Mutating an antibody Fv against an ArpU family regulator

The target was a phage transcriptional regulator of the ArpU family, from Carnobacteriaceae. Its site was a mostly helical surface with adjoining loops, where tyrosines lay among charged side chains.

Target: MGEVYVKQQSKKLVDERLRNIPKLTAMVKLSERVIAEPALKKRLEEAKLELETIKATISSLPDELQKDILTKRYIVQNKYETDIQVYMELNMSESYYYRLKKDAFELLSFLWGF

Starting Fv: VH: QVQLQESGPGLVKPSETLSLTCTVSGFISSGSDWHWVRQAPGKGLEWLGVIYSHGMPDYNTPFTSRLTISVDTSKNQFSLKLSSVTAADTAVYYCARRDYTLHDHWGQGTLVTVSS VL: EIVLTQSPDFQSVTPKEKVTITCRASQSVDDRLHWYQQKPDQSPKLLIKHATVLQSGIPSRFSGSGSGTDFTLTINSLEAEDAATYYCQQVYDDSHTFGQGTKLEIK

The two are predicted to dock like this:
């Protein structure tokens, strides 16, 4: 496969993992409210571990602006539905925001083995 | 409101360094990007590079070895230096600003001719 | 590098007609594409940001559409003052590429 295709797959995998955060968050909240049968309990524990792993990885990024961007865009629920809302809130230019986001995705791809 | 003006020598000799300054007047937000764009006579727009609001630059790939963009916030100026120029670098040079609200401000442009 | 290819390169049109200019990106740029107008001996002027959002002060006869790889600038009911060269620019990656331009002339 060409180098361009490999880079696109890595970005896609990072994006897919981050976009699963709302589902993981909902499953963790469910686990706090119900007594689950063994199969569901295992899935809820796996969701909790996955969410904690994602959050820990984002927290480990060296650049504070990269952390802030990813936290607002993907971790905070029901406030930032678009990239525009995030960079408007941060008083950050579109181009700078996407440059920082690109750099953050490259680090996440490396750390996650994508 | 925000106004940009390019300044610098209009004639530069081959192999020397082209040096331009963009002076900005009016209110400047901290979330501004500062761009340089050029246009050879009769040709299209060519993006040269940017310096972002926190001082990080990006350069168009053909220029990475010759181009430096810098900012002097104390003077409300940003500058371009392009080294080792040839006749192919003859163009109108524009400075431009984009802020976080996606407003665009352009200078008038200044012609730089590279000739012996 | 993301290449933007505009079509057509040149068009001669009658006033009051509808004009469509296309911009095709070599890879997806989402909605991060802008349209510029440049009249002879003038600086470029931003018309449309984010593919579809008309800039303040631009006449409503201008509109933009598209996302991903295929984008369109439309001028509804062309006026003589619209004779200019039009450029798309992507700001998706750090290369900020311009298209090659489309020159419109009025018959």
């Amino acid at each position: 496969m060409g180098e361009v295709y490999v880079k696109q797959q890595s970005k896609k995998l990072v994006d897919e993992r981050l976009r699963n955060i709302p589902k993981l968050t909902a499953m963790v909240k469910l686990s706090e409210r119900v007594i689950a049968e063994p199969a569901l309990k295992k899935r809820l524990e796996e969701a909790k571990l996955e969410l904690e792993t994602i959050k820990a990885t984002i927290s480990s990024l060296p650049d504070e602006l990269q952390k802030d961007i990813l936290t607002k865009r993907y971790i905070v629920q029901n406030k930032y539905e678009t990239d525009i809302q995030v960079y408007m809130e941060l008083n950050m230019s579109e181009s700078y925001y996407y440059r920082l986001k690109k750099d953050a995705f490259e680090l996440l791809s490396f750390l996650w083995g994508f | 409101q925000v106004q940009l003006q390019e300044s610098g020598p209009g004639l530069v000799k081959p192999s020397e360094t082209l040096s331009l300054t963009c002076t900005v007047s009016g209110f400047i937000s901290s979330g501004s990007d500062w761009h340089w764009v050029r246009q050879a006579p009769g040709k299209g727009l060519e993006w040269l590079g940017v310096i972002y609001s926190h001082g990080m630059p990006d350069y168009n790939t053909p220029f990475t070895s010759r181009l430096t963009i810098s900012v002097d916030t104390s003077k409300n100026q940003f500058s371009l230096k392009l080294s080792s120029v040839t006749a192919a670098d003859t163009a109108v040079y524009y400075c431009a600003r984009r802020d976080y609200t996606l407003h665009d401000h352009w200078g008038q442009g200044t012609l730089v001719t590279v000739s012996s | 590098e993301i290449v933007l290819t505009q079509s057509p390169d040149f068009q001669s049109v009658t006033p009051k007609e509808k004009v469509t200019i296309t911009c095709r990106a070599s890879q997806s740029v989402d909605d991060r594409l802008h349209w510029y107008q440049q009249k002879p001996d003038q600086s470029p002027k931003l018309l449309i940001k984010h593919a579809t959002v008309l800039q303040s002060g631009i006449p409503s006869r201008f509109s933009g559409s598209g996302s991903g790889t295929d984008f369109t600038l439309t001028i509804n009911s062309l006026e003589a003052e619209d004779a200019a060269t039009y450029y798309c620019q992507q700001v998706y990656d750090d290369s900020h590429t311009f298209g090659q331009g489309t020159k419109l002339e009025i018959k």

All structures and binding effects here were a structure prediction model's presumably reasonable guesses, and none was measured. Numbering is sequential along each chain. Binder residues carry VH or VL, and unlabelled residues belong to the target. The reference was the best design so far, initially the starting Fv.

Round 1 combined VH D58Q with VL Y92E. VH Asp58, in CDR-H2, had formed a salt bridge with Arg99, and VL Tyr92, in CDR-L3, a hydrogen bond with Lys11. The result was a large predicted loss. The variant could not be placed reliably, but removing the charge opposite Arg99 was a plausible cause.

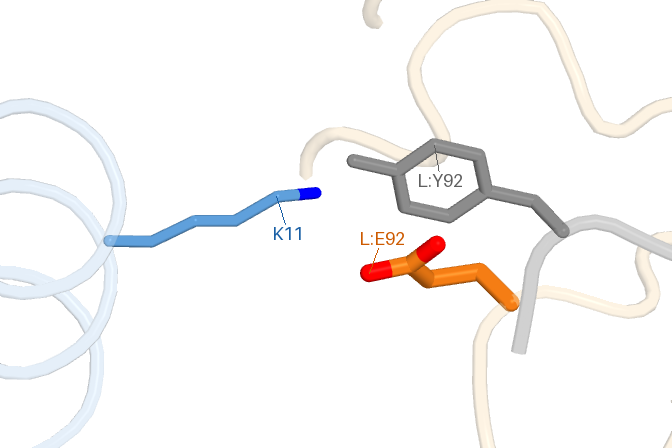
VL Y92E beside Lys11, with the old side chain gray, the new one orange and the target blue. Each close-up shows one of several predicted models, with close polar atoms joined by dashes; a bond that most other predictions lack is treated as absent in the text.

Round 2 paired VH G31K with VL R32W. VH Gly31 had grazed Asn91 and Ser93, while VL Arg32, in CDR-L1, lay against Glu94 and Tyr98. The pair was predicted to be deleterious. No dependable complex emerged; either bulkier side chain may have crowded the site.

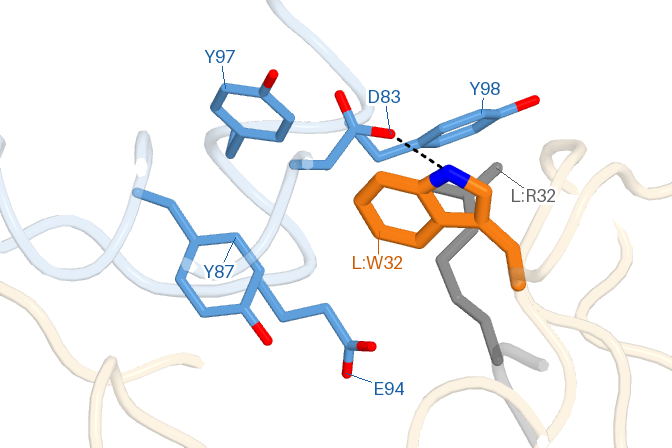
VL R32W with Asp83, Tyr87, Glu94, Tyr97 and Tyr98.

Round 3 tried VH H54T/R98N with VL R32N. VH His54 had rested on Leu65 and Tyr96, and VL Arg32 on Glu94 and Tyr98; VH Arg98 had no lasting partner. Affinity was expected to fall sharply. The binding geometry was uncertain, though shorter side chains might have left both patches uncovered.

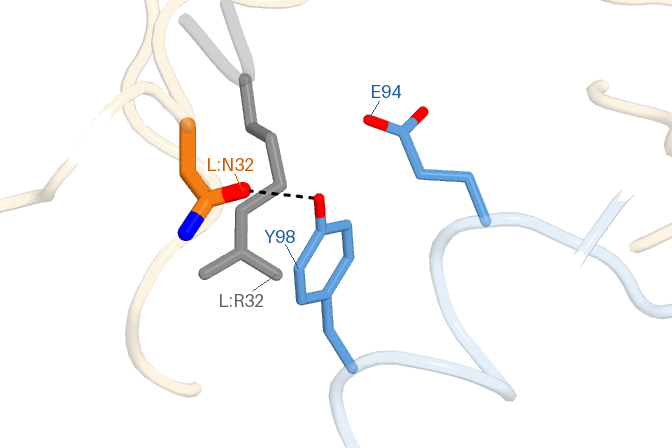
VL R32N with Glu94 and Tyr98.

Round 4 introduced VH D33R/D58N. VH Asp33, in CDR-H1, had hydrogen-bonded to Ser93, and VH Asp58 had paired with Arg99. The mutations were predicted to be strongly deleterious. Without a trustworthy structure, crowding near Ser93 and loss of the salt bridge both remained possible explanations.

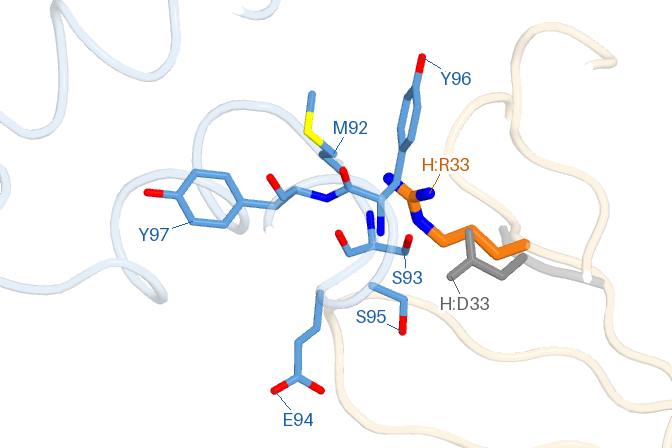
VH D33R, laid onto the earlier pose, with the stretch from Met92 to Tyr97.

Round 5 tested VH S53Q/Y100V. VH Ser53 had only brushed Tyr96, and VH Tyr100, in CDR-H3, had leaned on Asn91 and Met92. This gave a predicted gain and became the reference. VH Gln53 packed against Tyr96, VH Val100 just reached Tyr87, and VL Arg32 left Glu94. Glutamine's longer reach may have helped, although neither mutation was tested alone.

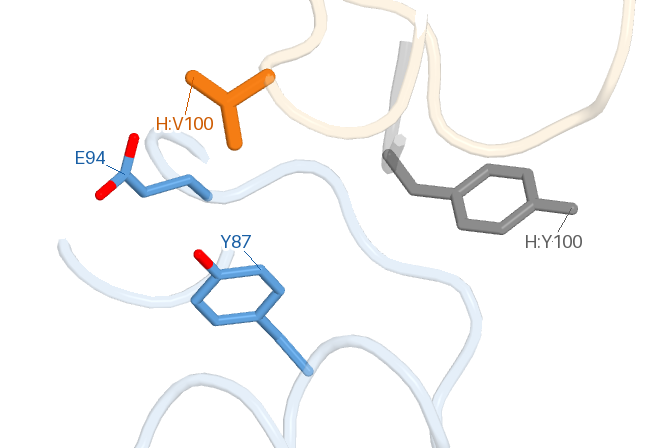
VH Y100V with Tyr87 and Glu94, the old binder laid onto the new pose.

Round 6 joined VH Y52R to VL D94Y. VH Tyr52 had covered Ser95, Tyr96 and Arg99, while VL Asp94 formed salt bridges with Arg99 and Lys102. A large loss was predicted. The complex was poorly defined, but an arginine facing Arg99 could have replaced aromatic packing with repulsion.

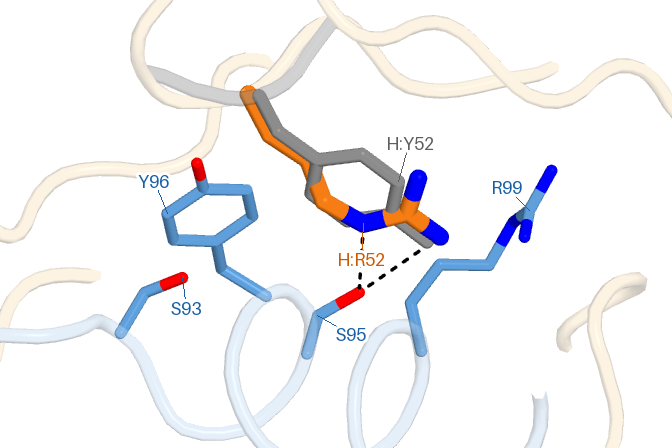
VH Y52R with Ser93, Ser95, Tyr96 and Arg99.

Round 7 made VH H54R and VL D94T. In the reference, VH His54 touched Tyr96, and VL Asp94 paired with Arg99 and Lys102. The combination was expected to enhance affinity and was carried forward. VH Arg54 formed a salt bridge with Asp63, lay against Leu65 and hydrogen-bonded to Tyr96, which also gained a bond to the VH Gln53 backbone. VL Thr94 merely rested on Arg99. Lys11 lost its bond to VL Tyr92 but also its like-charge neighbour, VL Arg32. The long arginine's new contacts may have outweighed the surrendered salt bridges.

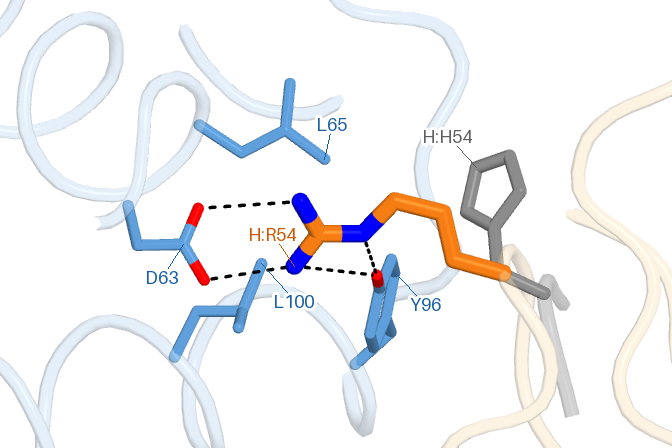
VH H54R with Asp63, Leu65, Tyr96 and Leu100.

Round 8 applied VH Y52G/D58S, replacing the ring against Ser95 and Tyr96 and the acid paired with Arg99. It was predicted to be strongly deleterious. VH Gly52 scarcely reached Ser95, and VH Ser58 offered Arg99 only a hydrogen bond. VH Arg54 lost Asp63 and Leu65, while VH Asp33 gained bonds to the target backbone but approached the like-charged Glu94. Removing the ring and charge apparently let the interface shift.

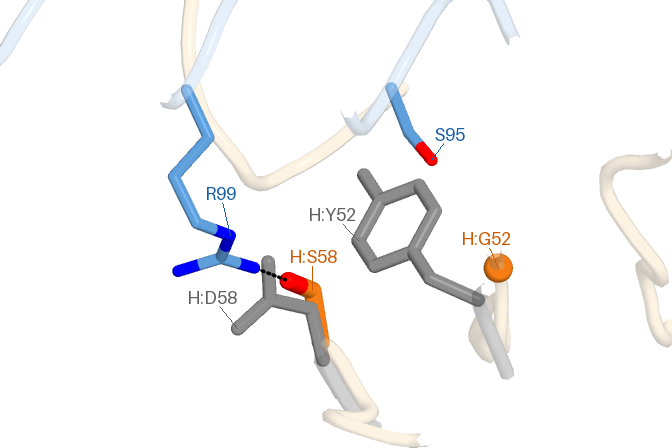
VH Y52G/D58S with Ser95 and Arg99, the old binder laid onto the new pose.

Round 9 examined VH Y52V/R54K. The tyrosine had contacted Ser95 and Tyr96, and the arginine Asp63, Leu65 and Tyr96. Predicted affinity dropped steeply, and no reliable arrangement was found. Valine probably covered too little surface, and lysine, though positive, lacked arginine's broad hydrogen-bonding group.

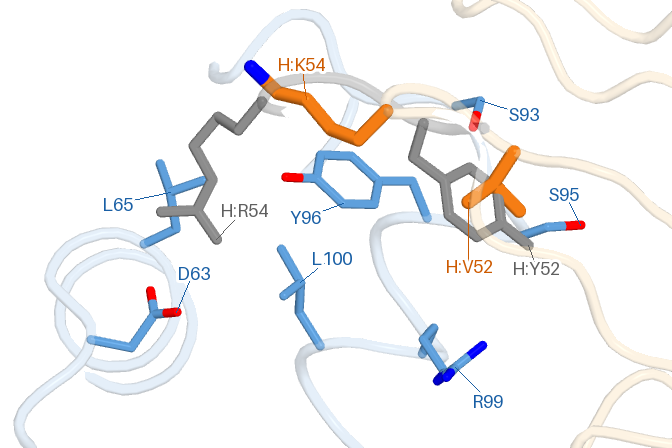
VH Y52V/R54K with nearby residues including Asp63, Leu65, Ser95 and Tyr96.

Round 10 combined VH M56L/R98V with VL D30E. Only VH Met56 had steady contacts, with Tyr96 and Leu100. The set was predicted to be beneficial and became the reference. VH Leu56 settled against Tyr96 and Arg99, while the other two positions remained unengaged. VH Gln53 exchanged its backbone bond to Tyr96 for a bond to the Asn91 backbone, VH Val100 gained Ser93, and VL Thr94 left Arg99. The less flexible leucine may have fitted better, but indirect effects of the other mutations were also possible.

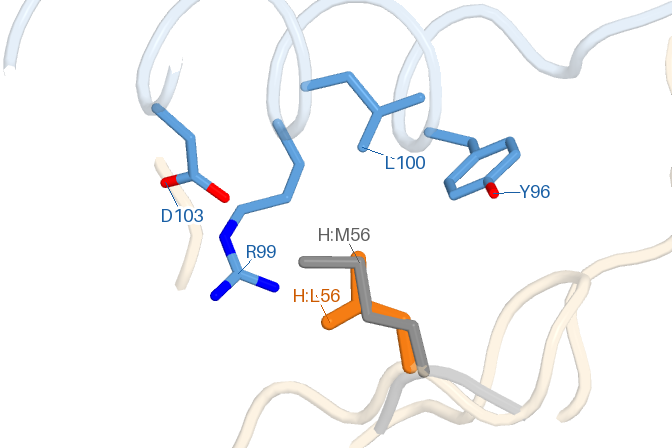
VH M56L with Tyr96, Arg99, Leu100 and Asp103.

Round 11 paired VH D58Y with VL R32N, altering the partner of Arg99 and the side chain lying across Glu94 and Tyr98. This was expected to reduce affinity greatly. The Fv's placement was unresolved, but the result again suggested that Arg99 favored an acidic partner.

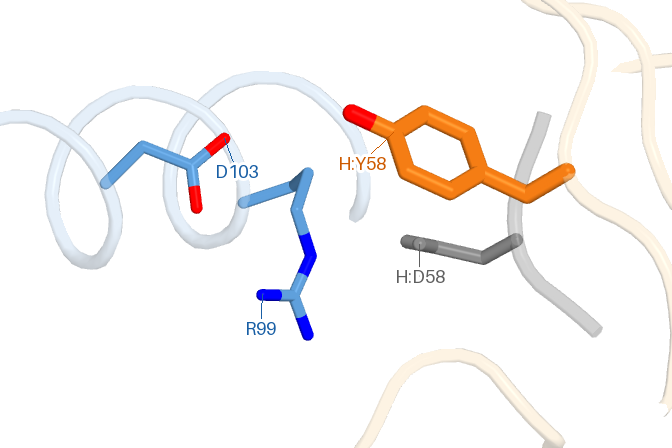
VH D58Y with Arg99 and Asp103.

Round 12 tried VH T101R with VL V91S. VH Thr101 had no persistent contact, and VL Val91 skimmed Ser95. The pair was predicted to be neutral, so the reference stood. VH Arg101 found no partner and VL Ser91 only grazed Glu94 and Ser95, suggesting that both were peripheral.

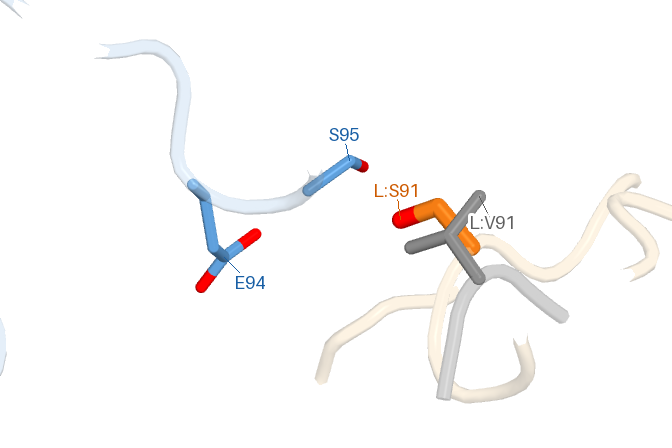
VL V91S with Glu94 and Ser95.

Round 13 introduced VH R54F/V100Y. VH Arg54 had engaged Asp63, Leu65 and Tyr96, and VH Val100 sat against Met92 and Ser93. A predicted loss followed. VH Phe54 still covered Leu65 and Tyr96 but made neither polar interaction, VH Tyr100 hardly reached Glu94, and VH Gln53 lost its Asn91 bond. Packing alone may have been insufficient at VH position 54.

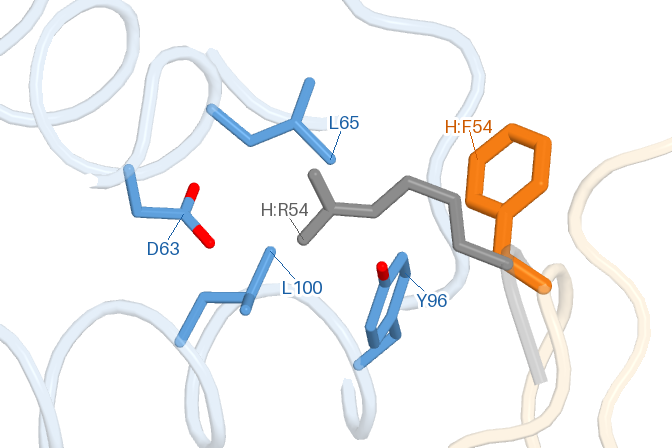
VH R54F with Asp63, Leu65, Tyr96 and Leu100.

Round 14 tested VH S32A/T101R with VL V53T, all at positions without stable target contacts. Expected affinity was essentially unchanged, and the mutations were dropped. VH Arg101 brushed Met88, probably too lightly to matter, and the others stayed clear.

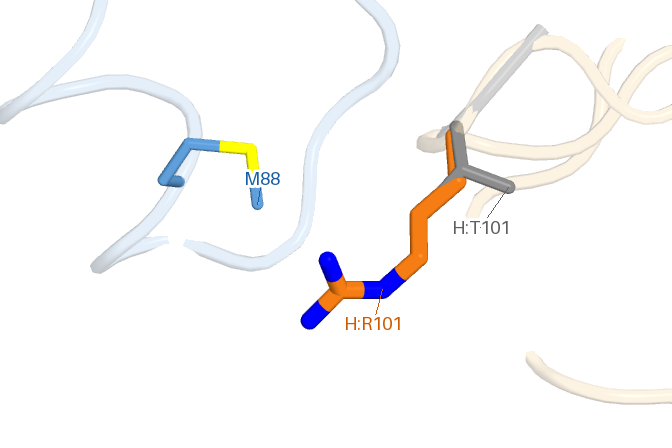
VH T101R beside Met88.

Round 15 made VH W34Y/T101R and VL T52S, again replacing residues with no regular partner on the target. Neither gain nor loss was predicted, and the reference was retained. Only VH Arg101 came near the target, at Met88. VH Ser30 lost a hydrogen bond to Asn91, apparently at little net cost.

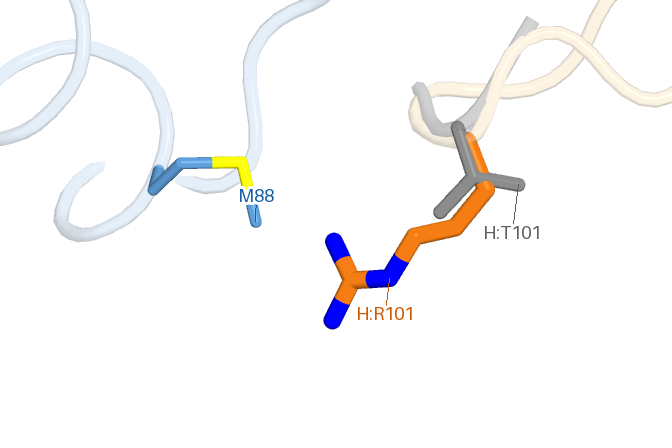
VH T101R with Met88.

Round 16 applied VH Q53L/P57D/V100N. VH Gln53 had bonded to the Asn91 backbone and touched Tyr96, the VH Pro57 backbone had bonded to Arg99, and VH Val100 had contacted Met92 and Ser93. The predicted loss was large. VH Leu53 kept only Tyr96, VH Asp57 scarcely met Arg99, and VH Asn100 moved against Met88 and bonded to Asn91. Its new contacts presumably failed to offset the lost hydrogen bonds and proline's rigidity.

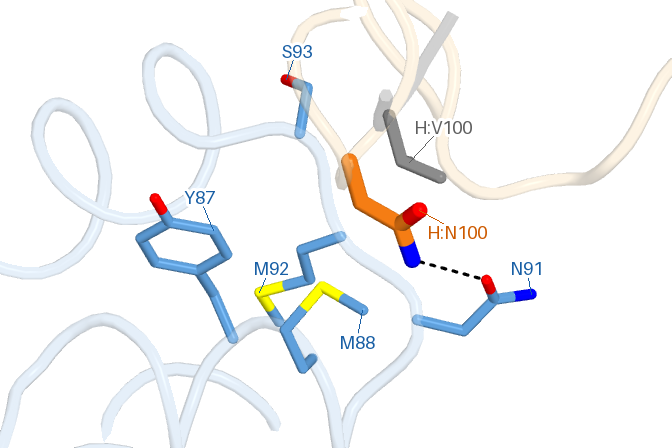
VH V100N with Tyr87, Met88, Asn91, Met92 and Ser93.

Round 17 examined VH D33S/P57E. The aspartate had hydrogen-bonded to Ser93, and the proline backbone to Arg99. The pair was expected to reduce affinity. VH Ser33 bonded to Ser93 and Ser95, VH Glu57 kept the backbone bond, and further bonds formed to Ser93 and Glu94. However, VH Ser30 and VH Gln53 both released Asn91, and VH Leu56 left Tyr96. The contacts alone did not explain why this trade was unfavorable.

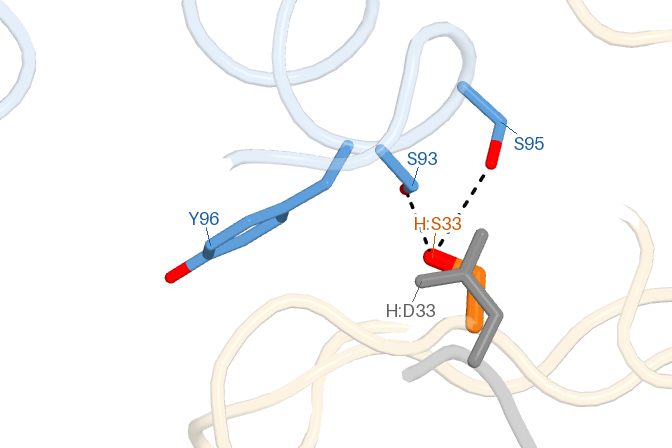
VH D33S with Ser93, Ser95 and Tyr96.

The best design was the reference from round 10, carrying VH S53Q/H54R/M56L/R98V/Y100V and VL D30E/D94T. It showed a large predicted gain over the start, with moderate confidence in its modelled interface.

Final Fv: VH: QVQLQESGPGLVKPSETLSLTCTVSGFISSGSDWHWVRQAPGKGLEWLGVIYQRGLPDYNTPFTSRLTISVDTSKNQFSLKLSSVTAADTAVYYCARVDVTLHDHWGQGTLVTVSS VL: EIVLTQSPDFQSVTPKEKVTITCRASQSVEDRLHWYQQKPDQSPKLLIKHATVLQSGIPSRFSGSGSGTDFTLTINSLEAEDAATYYCQQVYDTSHTFGQGTKLEIK

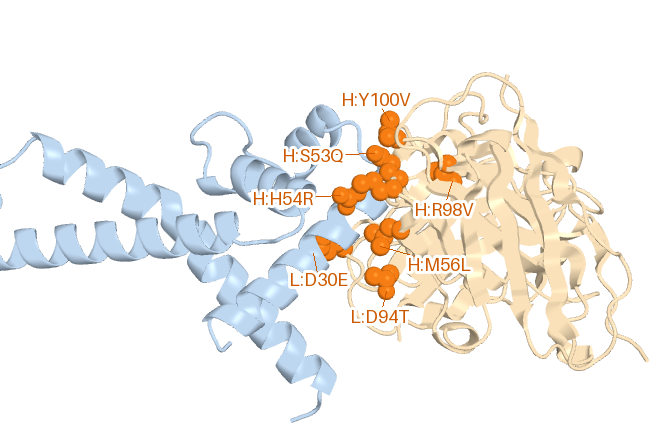
The final complex, with the target pale blue, the binder pale orange and side chains that differ from the start as orange spheres.

The predictions favored an interface carried by CDR-H2 around Tyr96 and Arg99. In VH, that meant an aromatic ring at 52, a long hydrogen-bonding side chain at 53, arginine at 54 reaching Asp63, an aliphatic residue at 56, proline at 57 and an acid at 58 facing Arg99. Support came from VH Asp33 and a compact VH Val100 near Ser93, VL Arg32 and VL His50 at Glu94, and VL Thr94 against Lys102.

The clearest things to avoid were replacing VH Tyr52 or neutralizing VH Asp58, since every such variant had a large predicted loss. Replacements of VH Asp33, VH Pro57 or VL Arg32 also always accompanied losses, while sets containing VH T101R made little difference. Because mutations always came in groups, these preferences remained inferences.